Mutating a nanobody against ribosome-binding factor A

The starting design was a nanobody of 124 residues with no settled way of sitting on its target: the model could not place it with confidence. That target was ribosome-binding factor A from the Parcubacteria group, possibly a single domain of the protein. All structures and effects described here were computed, and none has been confirmed by experiment.

Target sequence: MKTTKAEKMREAIRHAAAEFMAEASNRTSLVTVTNVHLAKRGDSATVLITVFPDDKEKEALEFASRQGGALRDFISKRISLQRVPYISFALDVGEKNRQKLDELSNS

Starting nanobody: QVQLVESVGGLVQPGDSLRLSCAASGPNFDRYSIAWFRQVPGKEREFVSHILPAGLTYYADSVEGRFTISRDSAKRTVYLQMNTLAPEDTAAYYCAAANGGLYAAYRQEWFDSWGQGTLVTVSS

Predicted starting complex, target first:
Amino acid sequence: MKTTKAEKMREAIRHAAAEFMAEASNRTSLVTVTNVHLAKRGDSATVLITVFPDDKEKEALEFASRQGGALRDFISKRISLQRVPYISFALDVGEKNRQKLDELSNS
Amino acid sequence: QVQLVESVGGLVQPGDSLRLSCAASGPNFDRYSIAWFRQVPGKEREFVSHILPAGLTYYADSVEGRFTISRDSAKRTVYLQMNTLAPEDTAAYYCAAANGGLYAAYRQEWFDSWGQGTLVTVSS
């Protein structure tokens, strides 16, 4: 299996983000990291999340967004990268649609 | 504060293509999420397309496959390439920017900065 430098970096960021969010999560919502989209130049990354319940999505995104600097520090201590990308967060709308379809199918 | 200026729209025929641009001023252009919305008079503004800082893109179902959003960081400009235009695409098109760190693909209230809008008319 061939794994590119970009794929290795994306997976490293995904693992770190998931670990970080698990340690930083509060009890009012469940935030799950589902994927990371890395820019072609590697200078920015978007961490995709799902949030339960749905009415906590904005609050969770605001919380995660305030944690961008702390996450970058967390990554820099775990991964030897010369340059840690800028981190942003967004909802994984594709995963949300899949989860909704699964719920309907189970009825 | 980022300021947004849309290109001039136009009057086109069905099946034609048109490219809109949204020029942004202000620092950290690459960290903004930029979206296009459109509005037909008497209706609510609807989501068209969205590009996130890392280049991830989203499209409304009604335009997917026909419209393409892209970003040129050197020119600080976001483009909306609109192909196979139809009369139902007639609307005022607005670009919008979200403050860093908070992005959603579909909700206009999450966008803090808006352009003035530009009219695209697809004749019958």

Residues are numbered sequentially along each chain, without an antibody numbering scheme. Each mutant was made from the best design so far, called the incumbent, and compared with it.

The first mutant combined Ala54Asp in the binder loop CDR2 with Ala104Ser in CDR3, and was a poorer predicted binder. Both mutations made a small side chain more polar. Neither design had a reliable placement, so contacts could not explain the decline, and the starting design stayed.

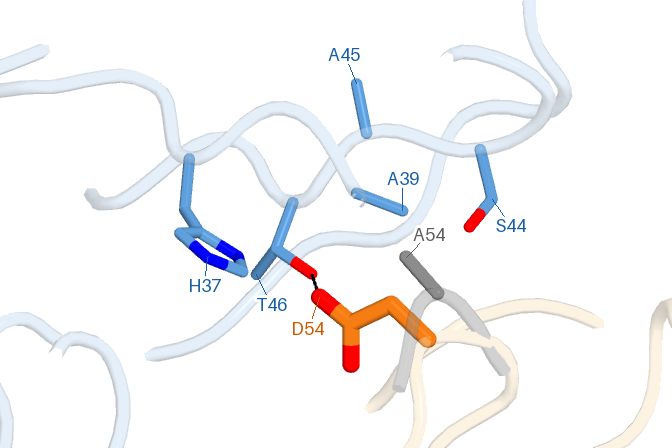
Ala54Asp near target His37, Ser44 and Thr46, with the old side chain gray, the new one orange and target residues blue, as in all the close-ups. The close-ups each come from a single predicted structure, whose polar contacts are dashed; the discussion ignores those that don't recur across predictions.

With Tyr103Arg in CDR3, predicted affinity was lower. An aromatic ring gave way to a long, positively charged side chain, but the pose remained uncertain and offered no explanation. The mutation was dropped.

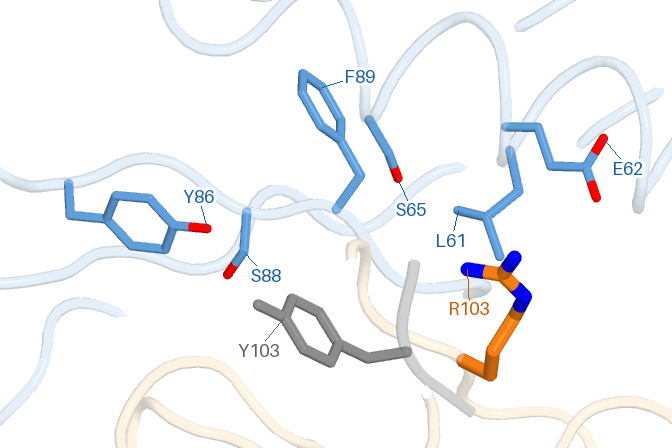
Tyr103Arg with target Leu61, Glu62, Ser65 and Phe89.

Tyr103Gly, Arg107Tyr and Trp110Phe, all in CDR3, together made a better predicted binder. The nanobody now took up a definite position. Its Tyr107 hydrogen-bonded to target Glu57 and rested against Glu57 and Lys58, while its Phe110 lay against Lys58, Leu61 and Glu62 on the same helix. Gly103 only grazed Ala90 and Leu91 on a target strand.

Removing the side chain at 103 may have let the loop approach that strand, while the rings covered the nonpolar parts of the helix. The credit could not be divided among the three mutations, and all were carried into the new incumbent.

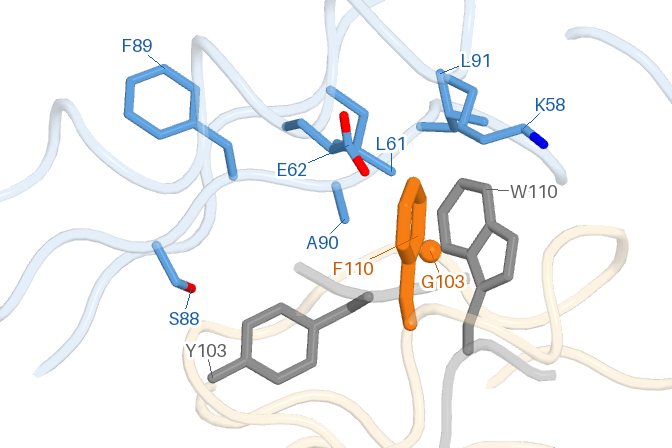
Tyr103Gly and Trp110Phe with target Lys58, Leu61, Glu62, Ala90 and Leu91.

Pairing Ala54Gln with the reversion Tyr107Arg gave a much poorer predicted binder. In the incumbent, Ala54 nestled against target Ala39, Ser44 and Ala45, and its backbone hydrogen-bonded to His37. The mutant could no longer be placed reliably. Glutamine may have been too long for that spot, or the loss of the Tyr107 ring from Glu57 and Lys58 may have been responsible. Neither mutation was kept.

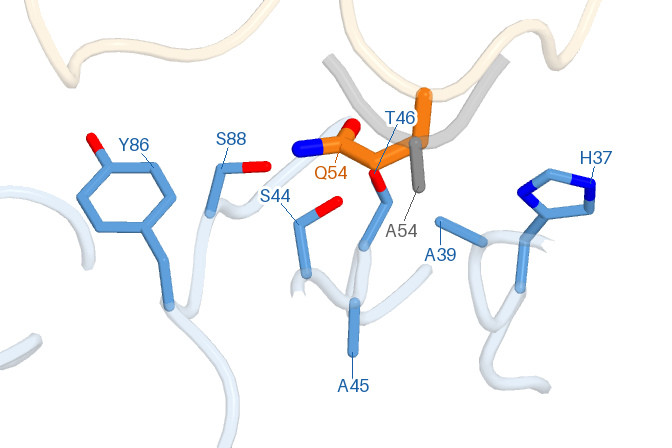
Ala54Gln with target His37, Ala39, Ser44 and Ala45.

For Ala54Glu with Phe110Leu, predicted affinity was far lower, and the pose again became uncertain. Glutamate brought length and charge to the close quarters around target Ala39 and Ser44. Leucine stayed hydrophobic but lacked the broad face that Phe110 had laid over Lys58, Leu61 and Glu62. Either could have mattered, and the incumbent stood.

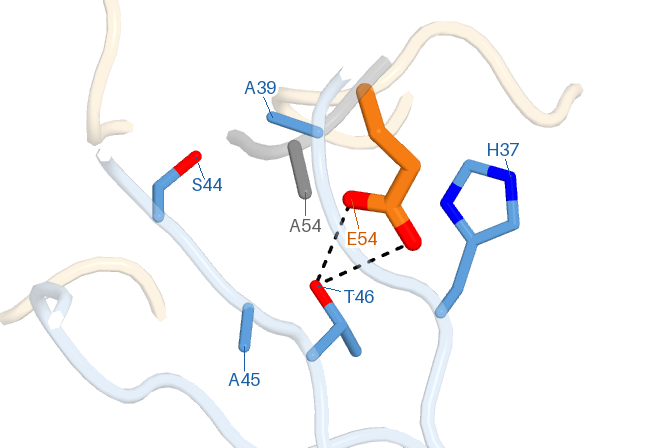
Ala54Glu with target His37, Ala39, Ser44 and Ala45.

Arg31Met, alone in CDR1, made a poorer predicted binder. Arg31 had leaned on target Tyr86, and with methionine the model lost confidence in the placement. Arginine can lay its flat, charged tip against an aromatic ring, which methionine, though also long, may have imitated poorly. Arginine was retained.

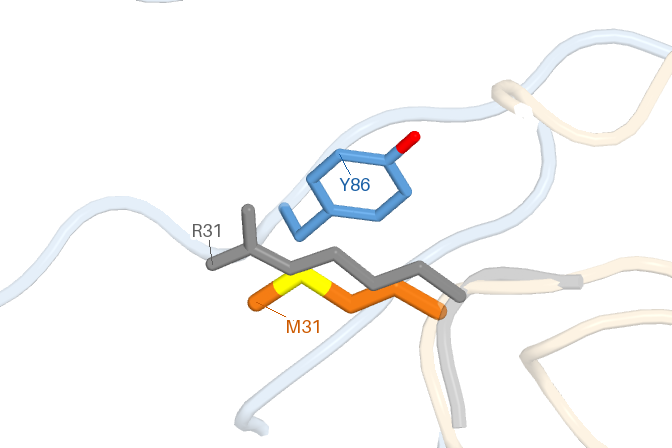
Arg31Met with target Tyr86.

Arg31Gly left predicted affinity much lower, with no dependable pose. Nothing of the side chain remained to meet target Tyr86, and glycine may also have loosened the loop. The larger loss with glycine than with methionine suggested that a long side chain helped here, and that arginine offered something beyond length. The incumbent was unchanged.

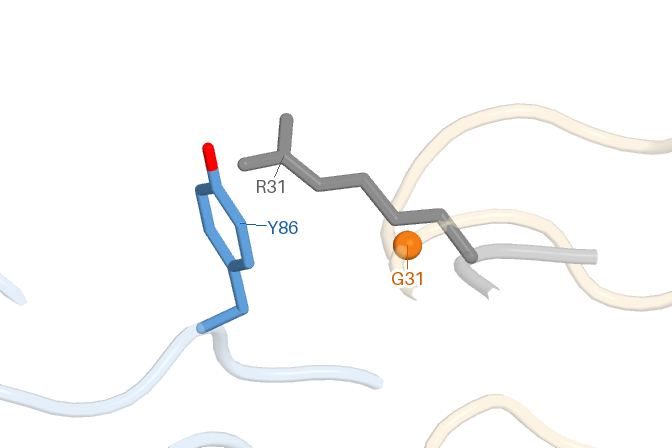
Arg31Gly with target Tyr86.

Ala54Ser together with Tyr107Phe left predicted affinity about the same. Ser54 hydrogen-bonded to target His37 and Thr46 and still touched Ala45, though no longer Ala39 or Ser44. Phe107, lacking a hydroxyl, gave up the hydrogen bond to Glu57 but lay against Glu57, Lys58 and Leu61. A gain may have offset a loss, or both mutations may have been nearly neutral. The pair was not adopted.

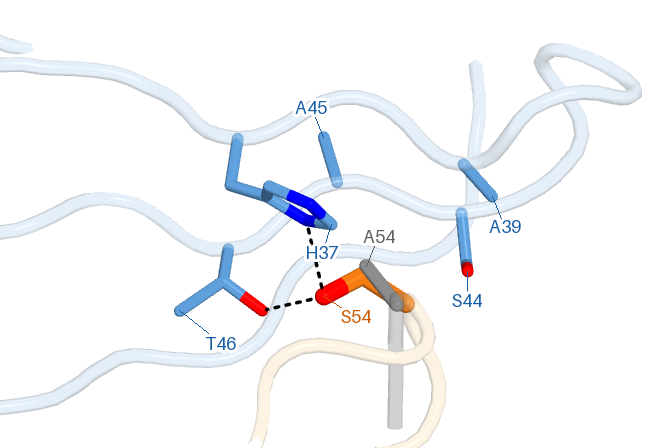
Ala54Ser with target His37, Ala45 and Thr46.

The mutant carrying Leu52His in CDR2 and Asn99Glu in CDR3 was a far poorer predicted binder. Leu52 had only brushed target Thr46 and Ala90, and Asn99 had been just as marginal at Tyr86. Such faint contacts did little to explain why the mutant lost its defined position, and both mutations were discarded.

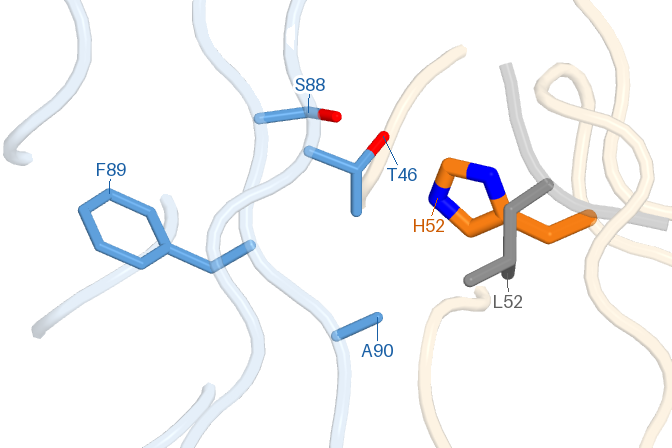
Leu52His with target Thr46 and Ala90.

With Pro53Gly, Leu102Lys and Phe110Ile, predicted affinity was much lower and the placement unresolved. Pro53 had scarcely reached target Ser44 and Ser88, but may have stiffened CDR2. Lysine put a charge where Leu102 had met Leu61 and Ser65, and isoleucine removed the ring that had covered the helix. No single cause could be picked out, and none of the three was kept.

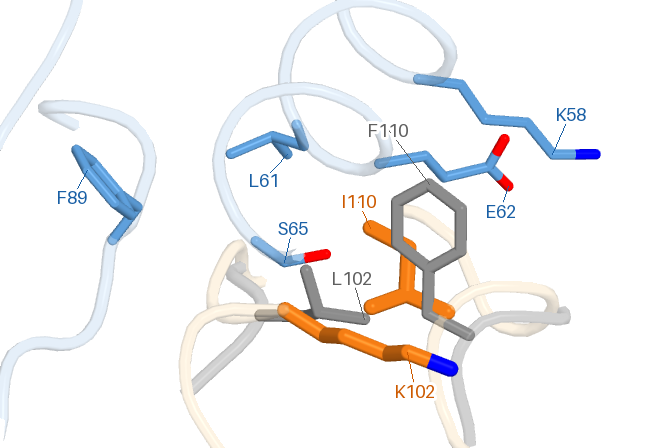
Leu102Lys and Phe110Ile with target Lys58, Leu61, Glu62 and Ser65.

Leu56His and Tyr58Met, both in CDR2, produced a much poorer predicted binder. Leu56 had sat against target His37 and Leu48, and Tyr58 against Val93, whereas the mutant had no trustworthy pose. A more polar residue beside Leu48, or a flexible chain in place of the ring at Val93, could have disrupted this largely nonpolar packing. The incumbent remained.

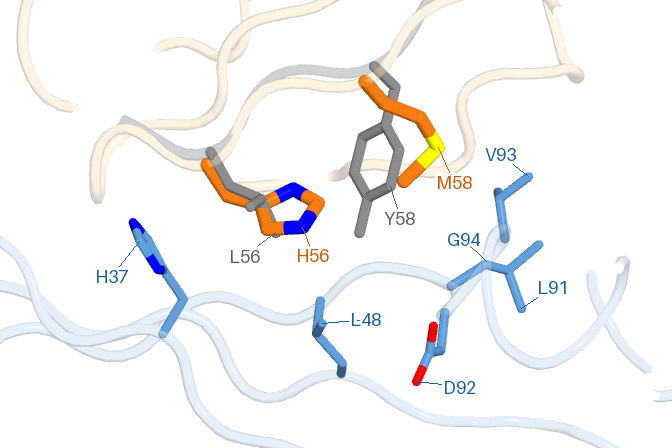
Leu56His and Tyr58Met with target His37, Leu48 and Val93.

Combining Leu52Tyr with Ala54Ser gave a better predicted binder. Tyr52 settled onto target Thr46 and Ala90, which leucine had hardly reached. Ser54 hydrogen-bonded to His37 and Thr46, bonded to Ser44 through its own backbone, and fitted against His37, Ser44 and Ala45. Elsewhere, binder Leu56 gained contact with Thr46, and binder Ala104 with Leu91.

The larger ring seemed to fill a gap over the target's strands, while serine added polar contacts with little bulk. This comparison did not separate their contributions, and both entered the new incumbent.

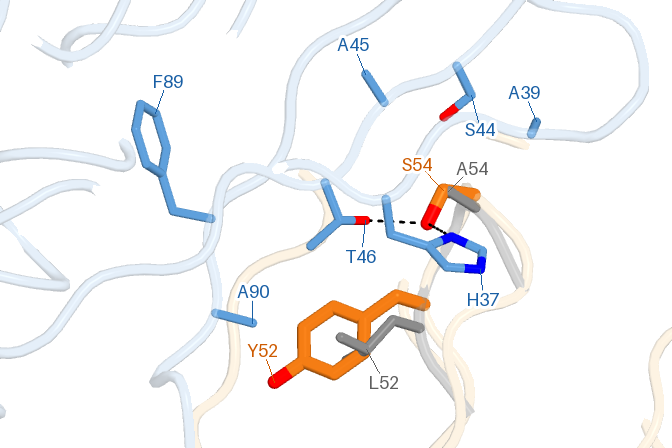
Leu52Tyr and Ala54Ser with target His37, Ser44, Ala45, Thr46 and Ala90.

After the single CDR3 mutation Leu102Ser, predicted affinity was far higher. Leucine had rested on target Leu61 and Ser65. Serine kept the contact with Ser65, touched Phe89 and hydrogen-bonded to the Phe89 backbone. Next to it, binder Gly103 formed a backbone-to-backbone hydrogen bond with Phe89.

The small polar residue probably let the loop draw close enough to pair with the strand. That apparently outweighed the loss of some helix contacts, including binder Tyr107 with Leu61 and binder Phe110 with Lys58. This mutant became the incumbent.

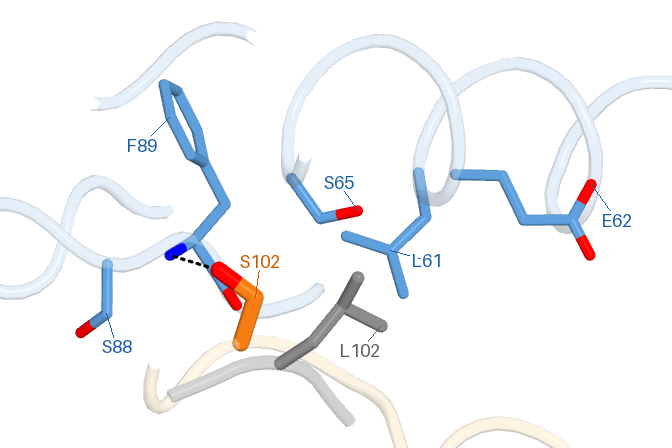
Leu102Ser with target Leu61, Ser65 and Phe89.

The reversion Tyr52Leu made a much poorer predicted binder. Leucine once more only skimmed target Thr46 and Ala90. The effect spread into CDR3, where Ser102 lost its packing against Phe89, Ala104 against Leu91 and Tyr107 against Glu57. Because the mutation stood alone, it showed that Tyr52 mattered in this design, probably by steadying the whole pose as well as filling its own site. Tyrosine stayed.

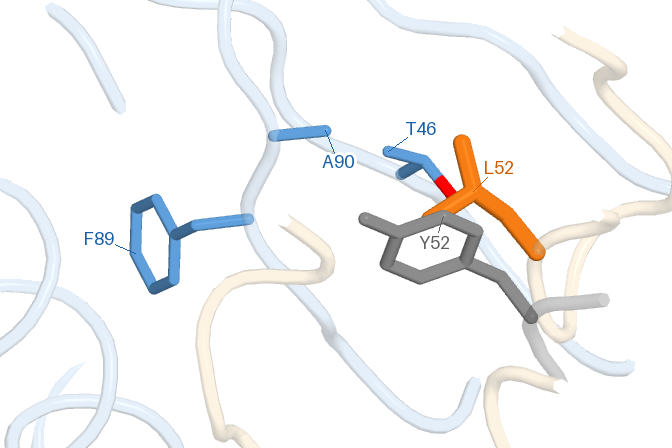
Tyr52Leu with target Thr46, Phe89 and Ala90.

For Tyr52Phe, Gly103Tyr and Tyr107Phe together, predicted affinity was far lower. Phe52 still covered target Thr46 and Ala90. Tyr103, however, only grazed Leu61, Phe89, Ala90 and Leu91, and the hydrogen bonds from binder positions 102 and 103 to the Phe89 backbone disappeared. Phe107 lay against Lys58 and Leu61 without bonding to Glu57. In CDR2, Ser54 lost its packing with Ser44, and Leu56 with Leu48.

A bulky residue at 103 holding the loop off the strand was a plausible cause, although the missing hydroxyls could also have contributed. The mutant was set aside.

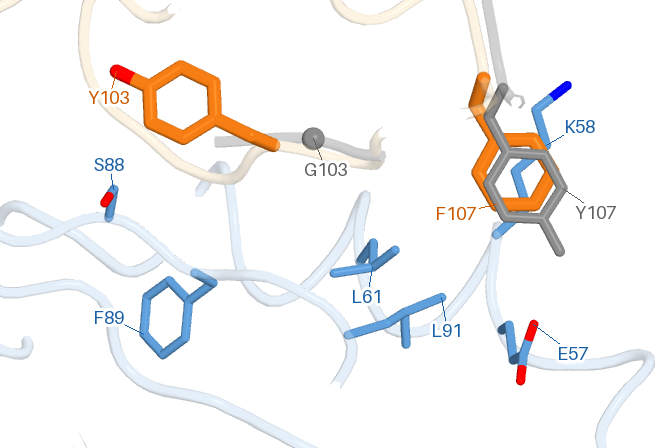
Gly103Tyr and Tyr107Phe with target Glu57, Lys58, Leu61 and Phe89.

Tyr52Leu with Ser54Asp yielded a far poorer predicted binder. Asp54 kept hydrogen bonds to target His37 and Thr46 and reached the Thr46 backbone, but the bond to Ser44 was gone. Leu52 touched Thr46 and left Ala90, which binder Tyr58 now contacted. Binder Leu56 came away from Leu48, and Ser102 lost Ser65 and its bond to the Phe89 backbone. Since Tyr52Leu alone had caused a large drop, aspartate could not be blamed on this evidence. Neither mutation was carried forward.

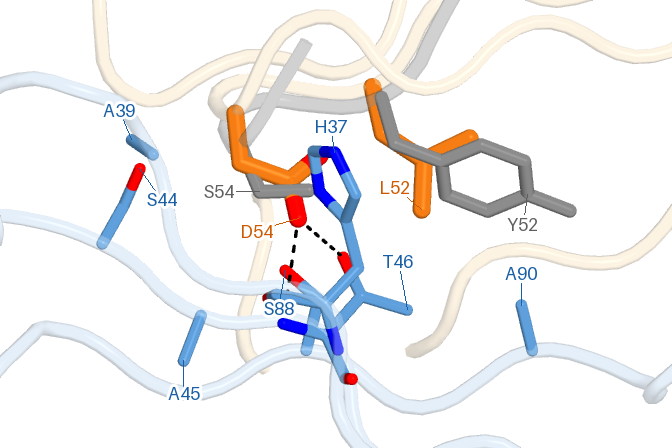
Tyr52Leu and Ser54Asp with target His37, Ser44, Thr46 and Ala90.

With Ser102Ile, Ala104Ser and Tyr107Arg, predicted affinity was much lower. Ile102 lay against Leu61, Glu62 and Ser65 on the target helix, and neither it nor Gly103 bonded to Phe89. Binder Ser104 made only glancing contact with Leu61 and Leu91, and binder Tyr106 also lost its packing on Leu91. Arg107 formed a salt bridge with Glu57, but the one between binder Glu109 and target Lys58 broke.

New contacts from binder Pro53 to Tyr86 and binder Phe110 to Lys58 did not compensate. The pattern again suggested that bulk at 102 hindered strand pairing, although the three mutations were not tested separately. The incumbent held.

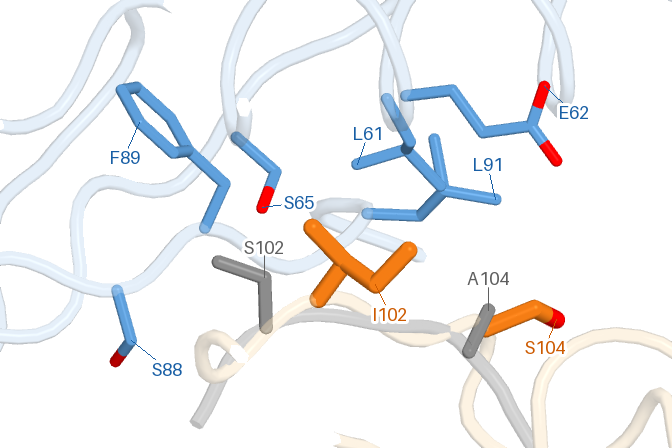
Ser102Ile and Ala104Ser with target Leu61, Glu62, Ser65, Phe89 and Leu91.

The best design overall was therefore the one reached with Leu102Ser, which also carried Leu52Tyr, Ala54Ser, Tyr103Gly, Arg107Tyr and Trp110Phe. It was a far better predicted binder than the starting design, with a confidently modelled interface.

Final nanobody: QVQLVESVGGLVQPGDSLRLSCAASGPNFDRYSIAWFRQVPGKEREFVSHIYPSGLTYYADSVEGRFTISRDSAKRTVYLQMNTLAPEDTAAYYCAAANGGSGAAYYQEFFDSWGQGTLVTVSS

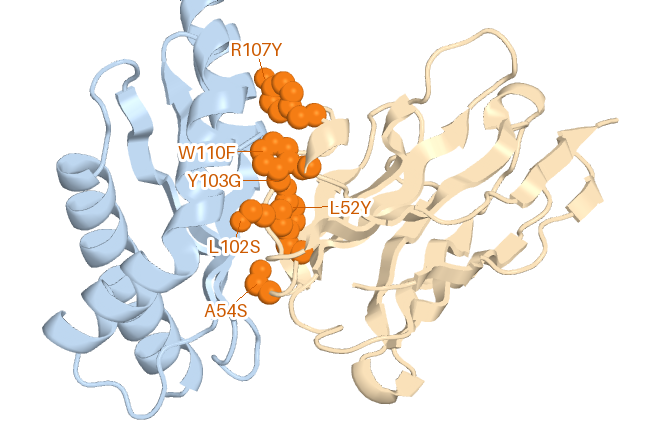
The final complex, with the target pale blue, the binder pale orange and the side chains that differ from the start shown as orange spheres.

The predictions favored a binder that approached the target's strands closely while covering the adjacent helix. The clearest preferences from single mutations were for a small polar serine at binder position 102, bonding to the target Phe89 backbone, for a tyrosine ring at 52 over Thr46 and Ala90, and for arginine at 31 against Tyr86.

Evidence from combined mutations was less direct. It favored glycine at 103 beside Phe89, a small residue such as serine at 54 near His37 and Thr46, and aromatic rings at 107 and 110 along the helix from Glu57 to Glu62. Binder Leu56 against Leu48, Tyr58 against Val93, and Ala104 and Tyr106 against Leu91 supplied further nonpolar packing, and Glu109 paired with target Lys58.

The predictions disfavored bulk at 102 and the loss of Tyr52 to leucine or of Arg31 to methionine or glycine. More tentatively, they argued against bulk at 103, long side chains at 54 and aliphatic replacements at 110. A new salt bridge or extra helix packing did not rescue the predicted affinity of mutants that had lost their bonds to the Phe89 backbone.